Design review of a nanobody against HxlR

Target, the HTH-type transcriptional activator HxlR from Eubacteriales: MNDERKDKSINTHLQYLLKVIGGKWKLPILCILTKKEVVRFNELKRELNGITNMSLSNCLQELEQYKIVKRIQYLEMPPRVEYSLTENSKKLIPSLKGLSDWAKEQIEIDDED

Starting nanobody (VHH): QVKLEESGGGSVQTGGSLRLTCAASGRTSSIIIMGWFRQAPGKEREFVSGITSSGSRTGYADSVKGRFTISRDNAKNTVDLQMNSLKPEDTAIYYCAAGVLLYDESDSGEQTYWGQGTQVTVSS

Co-folded model of the target and the binder:
């Protein structure tokens, strides 16, 4: 019976997931990147109501450190810095869409009260 | 704030050389790129050369490749432009520029600061 082994594997995988993309802002950031493919800092800031510049900067830095997001700086003035999902992280897109779709339905259930 | 001061401009004959220096002061840790632009009378300001603070990447306009060299002294927060084999068409006001990312609550994340400019004149 592999049920105990599956439970341990799921818990380990979820702990890693929370380490890498957990918190208030990282999932919303990733969802924007699935829709827009390439974004700049201020574009993310405008779409993430209530996020501070420091929080957004820290989230992007951590996502880059974990290789979930890539950062490209161009030799331009004004400076141009772009963020996108890494090729491996694009595998998250179906899962992020599924989570978003589930959340949309749950919100509608809550609003019917 | 970032402040930029240019020096090294002047007059030379065709084929001569000049070295421009730009010194940055203030919130220099926010600088991610520095470079040079130039503006001839009646023309738009154009890119000449740039250098990143990370990775030490450099770029040049096609019109100056092979003749101009950009370099950076990280300890002094200065950027130099060595201009060799100068031509009359290089005559312009040369502006230092710094590209800055600011993550303060009050500022946008992407800004450009400009120096006052220094005149370079290349005579026939």
């Amino acid at each position: 019976m592999n049920d105990e082994r599956k439970d341990k594997s799921i818990n380990t995988h979820l702990q890693y997931l929370l380490k890498v993309i957990g918190g208030k802002w990282k999932l919303p950031i990733l969802c924007i990147l699935t829709k827009k493919e390439v974004v700049r800092f201020n574009e993310l800031k405008r779409e993430l109501n209530g996020i501070t510049n420091m929080s957004l900067s820290n989230c992007l830095q951590e996502l880059e450190q974990y290789k979930i997001v890539k950062r490209i700086q161009y030799l331009e003035m004004p400076p141009r810095v772009e963020y996108s999902l890494t090729e491996n992280s694009k595998k998250l897109i179906p899962s992020l869409k599924g989570l978003s779709d589930w959340a949309k339905e749950q919100i509608e259930i809550d609003d019917e009260d | 704030q970032v402040k930029l001061e240019e020096s090294g401009g002047g007059s030379v004959q065709t084929g001569g050389s000049l070295r421009l220096t730009c010194a940055a002061s203030g919130r220099t840790s926010s600088i991610i790129i520095m470079g040079w632009f130039r503006q001839a009378p009646g023309k738009e300001r154009e890119f000449v050369s740039g250098i990143t603070s990370s990775g030490s990447r450099t770029g040049y306009a096609d019109s100056v490749k092979g003749r101009f060299t950009i370099s950076r002294d990280n300890a002094k927060n200065t950027v130099d432009l060595q201009m060799n084999s100068l031509k009359p068409e290089d005559t312009a006001i040369y502006y230092c520029a710094a590209g800055v990312l600011l993550y303060d609550e009050s500022d946008s994340g992407e800004q450009t600061y400009w120096g006052q400019g220094t005149q370079v004149t290349v005579s026939s």

The site on HxlR had two sides. One was largely helical, with F41, N42, K45, N53, M54 and S57 alongside the loop residues R40, I51 and T52. The other comprised the strand residues R71, Q73, R80 and V81 and an intervening loop carrying L75, E76, M77 and P79. Residues are numbered sequentially along each chain, not by an antibody scheme. All structures were computed, and every verdict on binding is a prediction drawn from them, not a measurement.

In the starting nanobody, CDR1 residue I32 lay against target Q73 and P79, and its backbone hydrogen-bonded to Q73. Binder I33 met target L75 and M77, while binder F37, A97 and T112 also gathered around that methionine. From CDR3, Y103 rested on target F41 and S57, the D104 backbone hydrogen-bonded to target N53, and E110 formed a salt bridge with target R40. Each variant was built on the best design so far, called the reference, and compared with it.

1. The CDR2 swaps T52W, T58K and G59R ranked worse than the starting design and were dropped. All three original residues had only grazed target L75, with binder T52 also near target Q73. The variant could not be placed reliably on HxlR. An indole and two long cationic side chains may have crowded this edge, but no single swap could be blamed.

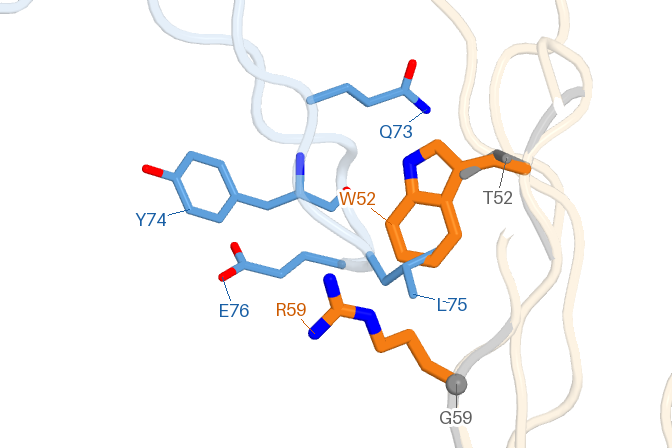
T52W and G59R laid onto the reference pose, with old side chains in gray, new ones in orange and target Q73, Y74, L75 and E76 in blue. Here and below, any dashes link polar atoms that lie close in one sampled model; the description keeps to bonds found in a majority of the models.

2. Y103L in CDR3 was predicted to be harmless but brought no gain, so the reference stood. The tyrosine's packing on target F41 and S57 gave way to a faint contact with target N53. Meanwhile, binder L101 took up target F41, and binder E105 gained a salt bridge to target K45 and a hydrogen bond to the N53 backbone. These gains plausibly offset the missing ring.

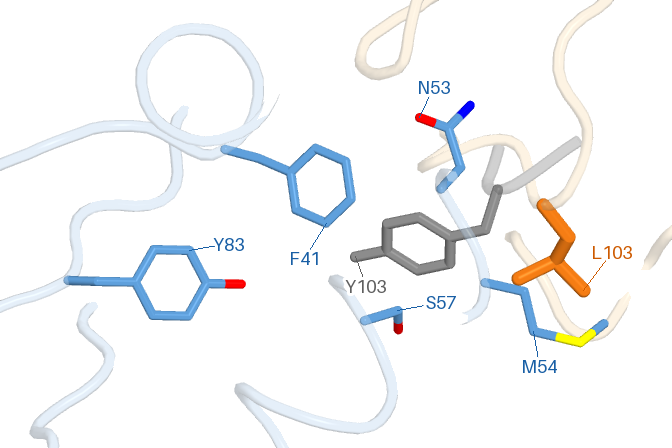
Y103L with target F41, N53, M54, S57 and Y83.

3. T52F and G59Y in CDR2, with S108T in CDR3, were expected to reduce affinity and were not kept. The original CDR2 residues had skimmed target L75, and binder S108 had skimmed target N42. No dependable pose emerged to explain the loss, although this was again a variant that put bulky residues at binder positions 52 and 59.

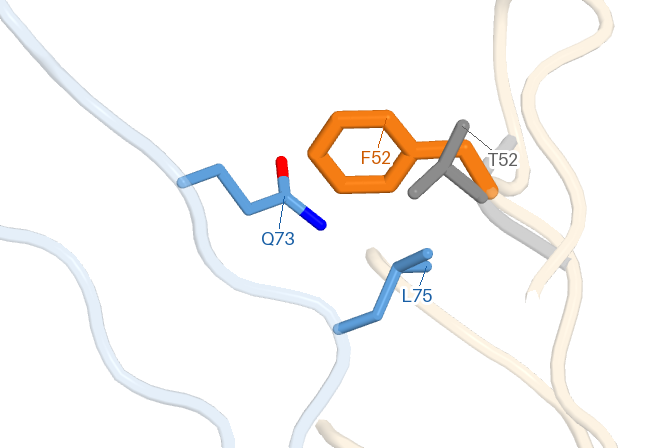
T52F overlaid on the reference pose, beside target Q73 and L75.

4. The CDR3 swaps G99L, E105D and T112L ranked better, and this variant became the reference. Where glycine had offered almost nothing, binder L99 packed against target P79 and R80. Position 112 moved from target M77 to P79, and binder D105 settled against target T52. The pose shifted too: framework F37 gained target P79 and framework F47 gained target L75 and E76, while binder I32 lost its hold on target Q73 and P79. Nonpolar cover for the proline was a likely benefit, though the swaps were not separated.

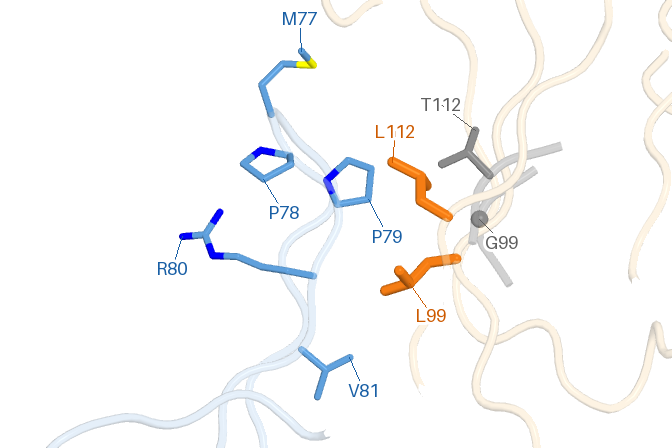
G99L and T112L with target M77, P78, P79, R80 and V81.

5. T52S in the binder's CDR2 was predicted to be harmful, and threonine stayed. Both side chains made only marginal contact with target Q73 and L75, so the local contacts did not explain the cost of removing a methyl group. Elsewhere, the backbone of binder S106 lost its hydrogen bond to target K45, suggesting an indirect effect.

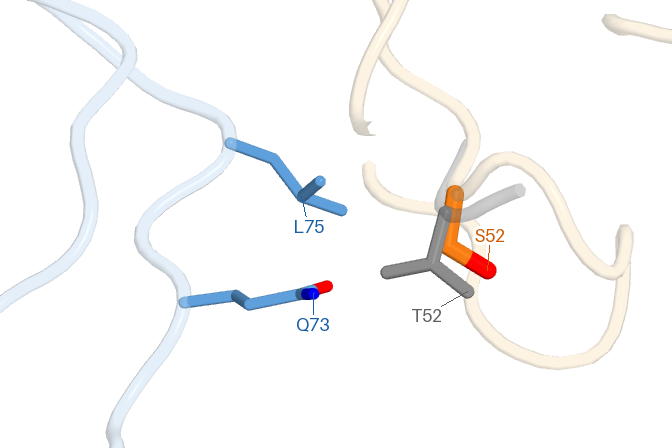
Binder T52S next to target Q73 and L75.

6. Together, G59A, L99F and S108D ranked worse and were set aside. Binder A59 now leaned on target L75, F99 extended the leucine's contacts to target V81, and D108 pressed against target N42. Further contacts appeared elsewhere, but binder E110 lost its hydrogen bond to the target V81 backbone. The larger ring may have disturbed that bond; in any case, added contacts did not make a better design.

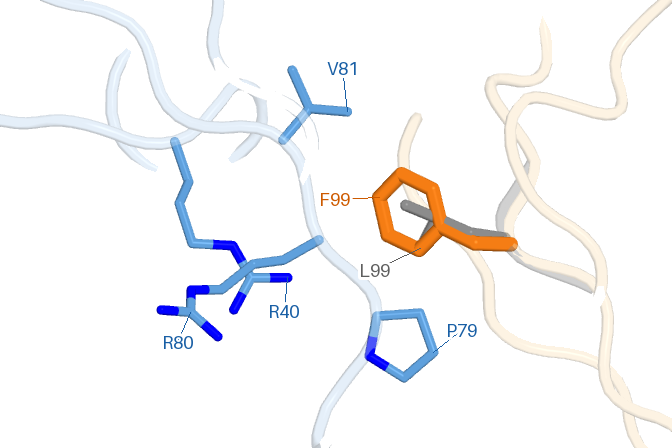
L99F among target R40, P79, R80 and V81.

7. I51V in the binder's CDR2 was expected to leave affinity about the same, and the reference was unchanged. Isoleucine and valine each only brushed target L75, consistent with a conservative trim at a position that contributed little.

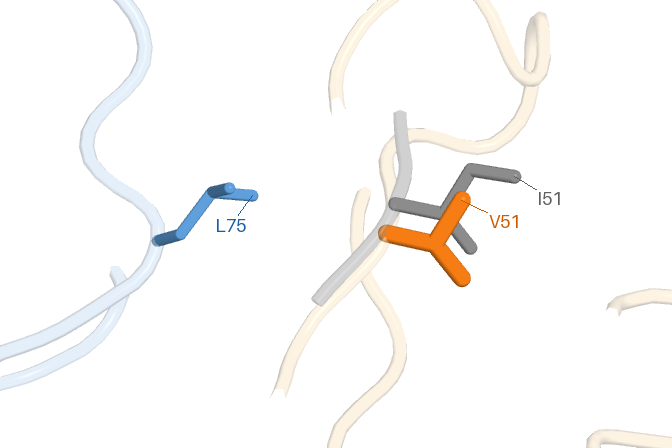
Binder I51V near target L75.

8. G50L and R57N in CDR2, with S106P in CDR3, were predicted to be very harmful and were discarded. Binder G50 had been at the fringe of target L75, R57 had hydrogen-bonded to the target Q73 backbone, and the S106 backbone had bonded to target K45 and N53. The variant had no convincing binding mode. Leucine's bulk, asparagine's shorter reach, and proline's rigid backbone without an amide hydrogen were all possible causes.

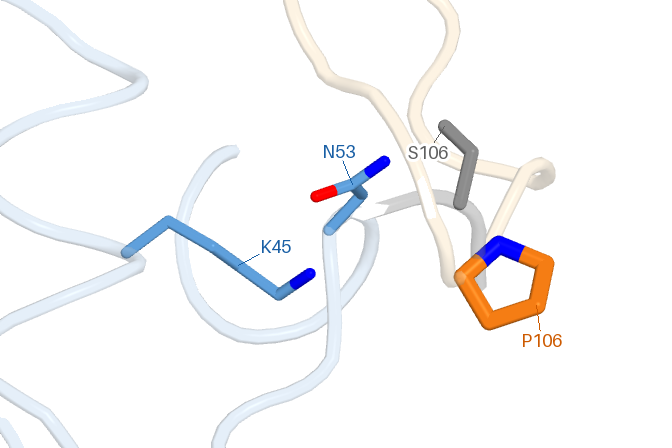
S106P with target K45 and N53.

9. L112F alone ranked far worse, so leucine remained. It had sat against target P79, whereas the phenylalanine variant could not be positioned with confidence. Since both side chains are hydrophobic, the likely problem was shape, with a broad, rigid ring fitting poorly beside the proline.

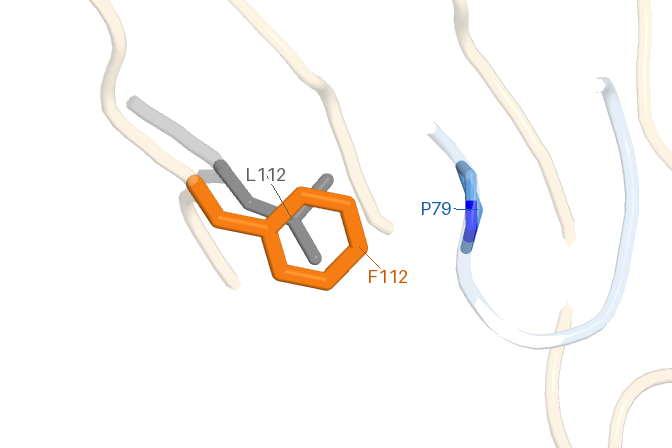
L112F and target P79.

10. The CDR3 swaps D105H, S106H and E110V were expected to reduce affinity sharply and were not adopted. Binder D105 had contacted target T52, and the S106 backbone had bonded to target K45 and N53. Binder E110 had linked both sides of the site through its salt bridge to target R40 and hydrogen bonds to target N42 and V81. No trustworthy pose remained. Valine cannot replace a carboxylate's interactions, though the histidines may also have mattered.

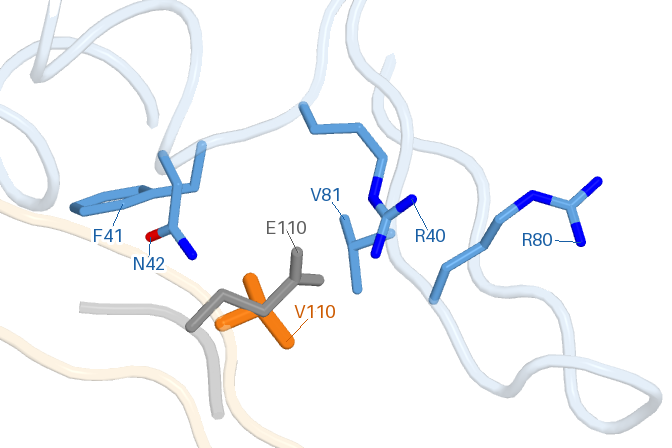
E110V superposed on the reference pose, with target R40, F41, N42, R80 and V81.

11. I32T and I33W in CDR1, with L101M in CDR3, ranked far worse and were dropped. Binder I32 had been only loosely near the target strands, while I33 had rested on target L75 and L101 on target F41. The variant's placement was uncertain. Tryptophan may have been too large for position 33, but this could not be separated from the other changes.

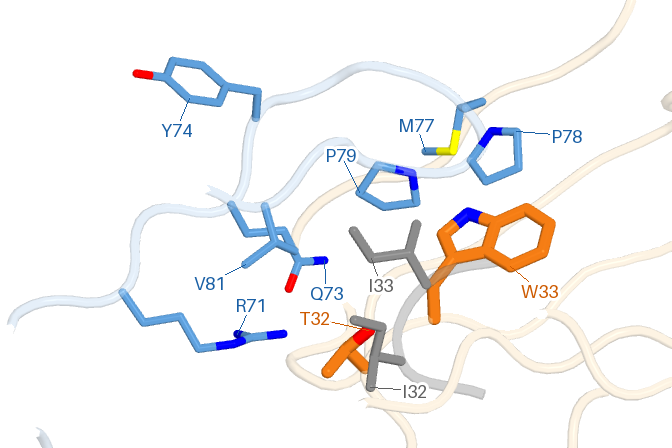
I33W and I32T with target residues including R71, Q73, M77, P79 and V81.

12. Y103Q, S108V and E110W were predicted to be strongly harmful, leaving the reference in place. The swaps removed the ring that had lain on target M54 and S57, a serine close to target N42 and N53, and the glutamate paired with target R40. No reliable complex was obtained. As in variant 10, losing the charge at binder position 110 was a plausible contributor.

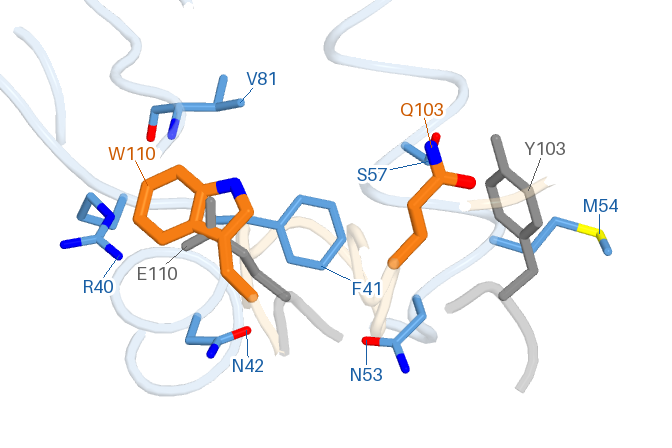
E110W and Y103Q laid onto the reference pose, with target residues including R40, N42, M54, S57 and V81.

13. L112A was expected to reduce affinity and was not kept. Alanine no longer reached target P79 or held any consistent contact. Binder L99 also came off that proline, and the hydrogen bonds from binder S106 to target K45 and from binder E110 to target V81 disappeared. Read with variant 9, this suggested that position 112 needed a medium-sized side chain to seat the surrounding loop.

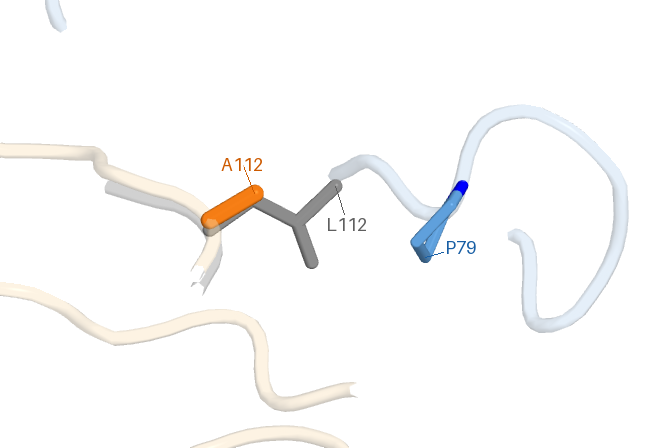
L112A beside target P79.

14. L102N in CDR3 was predicted to be helpful and was carried into the new reference. Leucine had scarcely met target N53, whereas the asparagine hydrogen-bonded to it through its own backbone. Binder D105 gained a salt bridge with target K45, along with packing on N53 and a hydrogen bond to its backbone, although binder S106 lost its bond to K45. The polar residue probably helped by letting CDR3 settle differently, since the new bond did not use its side chain.

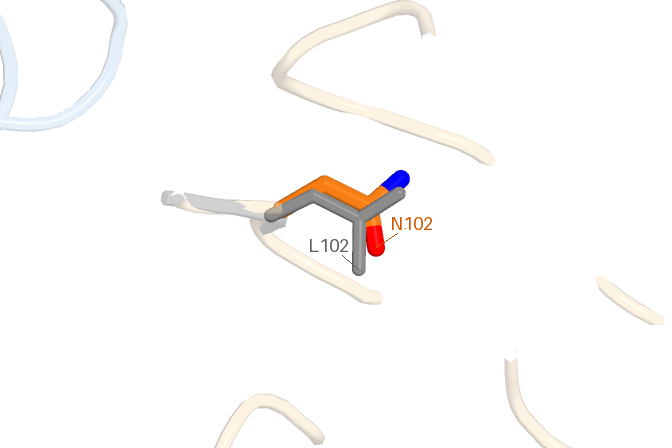
L102N, with no target residue near enough to be drawn.

15. I33G in CDR1, with Y103L and S108D in CDR3, was expected to enhance affinity, and all three swaps entered the reference. Glycine gave up packing on target L75, but the neighboring binder I32 regained its backbone hydrogen bond to target Q73. Binder L103 lay against target M54 and formed a backbone-to-backbone hydrogen bond with it, while D108 met target N42. Y103L had been neutral on the starting design and S108D had been part of a losing variant, so the credit belonged to the combination in this background.

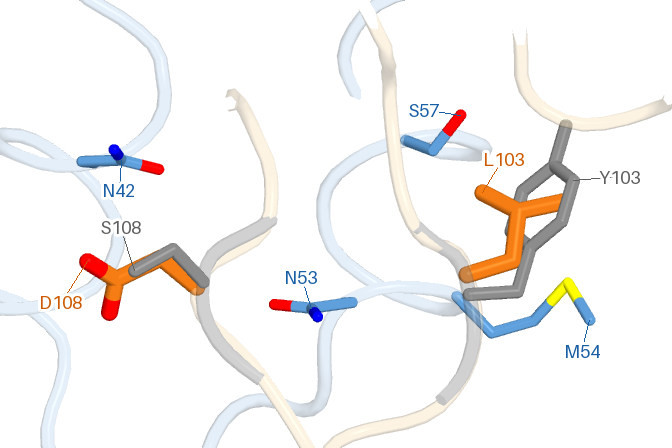
Y103L and S108D with target N42, N53, M54 and S57.

16. N102L, L103Y and D105E, each restoring a starting residue, ranked worse and were rejected. Binder position 102 lost its backbone hydrogen bond to target N53, and position 103 lost its bond to target M54. The longer E105 bonded to the backbones of both those target residues but lacked the salt bridge to K45. Framework W114 also left target M77. Keeping the negative charge at 105 was apparently not enough to preserve the loop's arrangement.

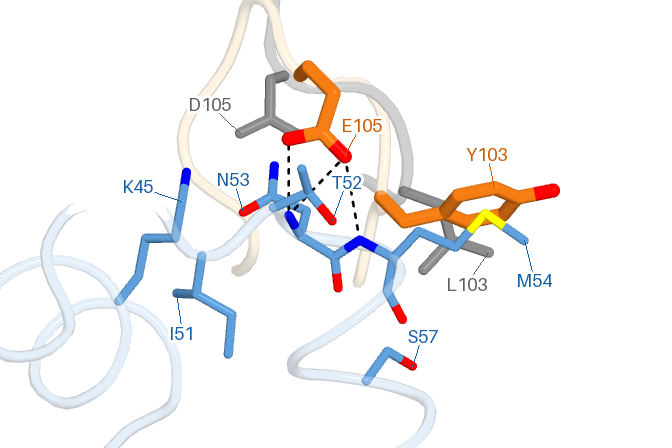
D105E and L103Y with target K45, I51, T52, N53, M54 and S57.

17. S53A in CDR2, with D107L and L112I in CDR3, was predicted to be harmless, and the reference stood. Binder position 53 had no lasting target contact before or after. Position 107 kept its hydrogen bond to target N53, presumably because that bond used the binder's backbone. Binder I112 retained the contact with target P79, fitting a preference for a medium aliphatic side chain.

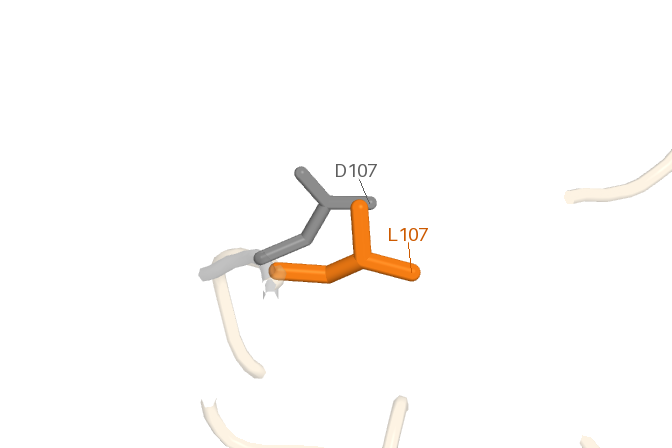
D107L, with no target residue within drawing distance.

18. N102K ranked about level with the reference and was not carried forward. Lysine preserved the backbone hydrogen bond to target N53, though binder D105 no longer packed against that residue. With asparagine and lysine both supporting a bond that leucine did not, polarity seemed to matter more here than the exact side chain.

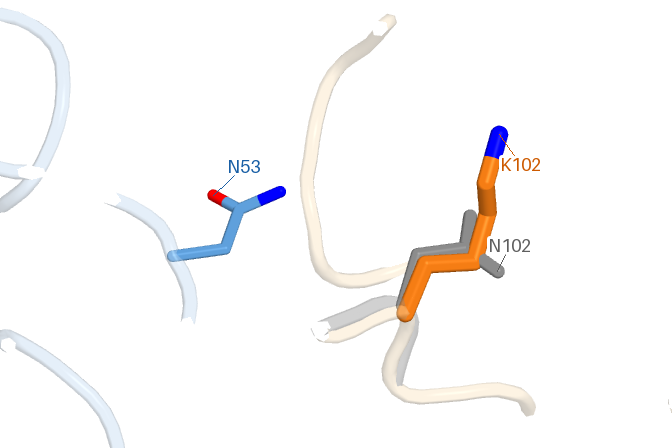
N102K alongside target N53.

19. The CDR3 swaps L99S, D108S and E110S were expected to reduce affinity greatly and were discarded. Binder L99 had covered target P79 and R80, D108 had contacted target N42, and E110 had engaged target R40, N42 and V81. The variant yielded no credible pose. Earlier references had accommodated serine at 108, so suspicion fell mainly on the lost leucine and glutamate.

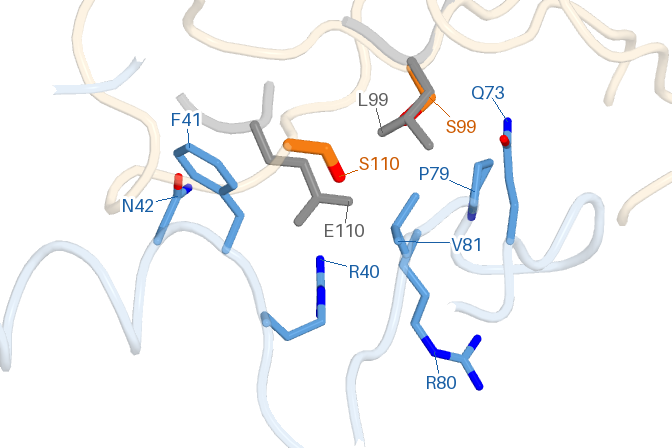
E110S and L99S overlaid on the reference pose, with target residues including R40, N42, P79, R80 and V81.

The best design overall was variant 15, which carried I33G, G99L, L102N, Y103L, E105D, S108D and T112L. It ranked far better than the start, and its interface was predicted with confidence.

Final nanobody: QVKLEESGGGSVQTGGSLRLTCAASGRTSSIIGMGWFRQAPGKEREFVSGITSSGSRTGYADSVKGRFTISRDNAKNTVDLQMNSLKPEDTAIYYCAALVLNLDDSDDGEQLYWGQGTQVTVSS

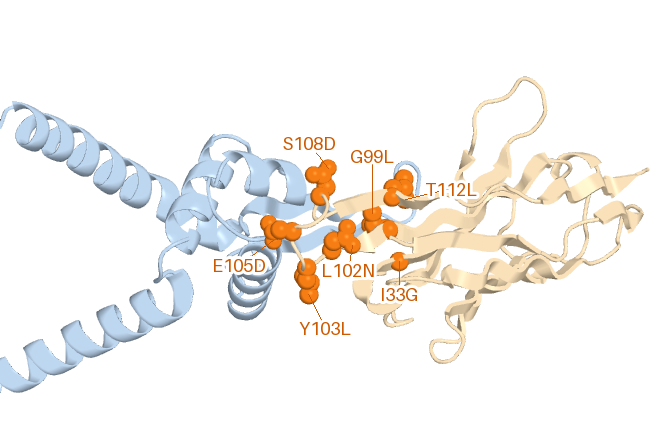
The final complex, with HxlR in pale blue, the nanobody in pale orange and side chains that differ from the start as orange spheres.

The predictions favored nonpolar cover for the target loop from L75 to P79. Binder L99 and L112 met the proline, while framework F37, F47 and W114 lined the loop. Position 112 was sensitive to size: leucine served and isoleucine was tolerated, but alanine ranked worse and phenylalanine far worse. Nearby, the binder's I32 backbone and R57 side chain held target Q73.

On the helical side, the predictions favored a CDR3 that presented its backbone to target N42, N53 and M54, with a polar residue at 102. The best design also placed leucines at 101 and 103 against target F41 and M54, and acidic D105 and E110 opposite target K45 and R40. Every variant lacking E110 ranked far worse, although each carried other swaps. On similarly grouped evidence, the changes to avoid were bulky residues at binder positions 50, 52 and 59, tryptophan at 33, and proline or histidine at 106. Binder position 52 was best left as threonine, since even serine was predicted to be harmful.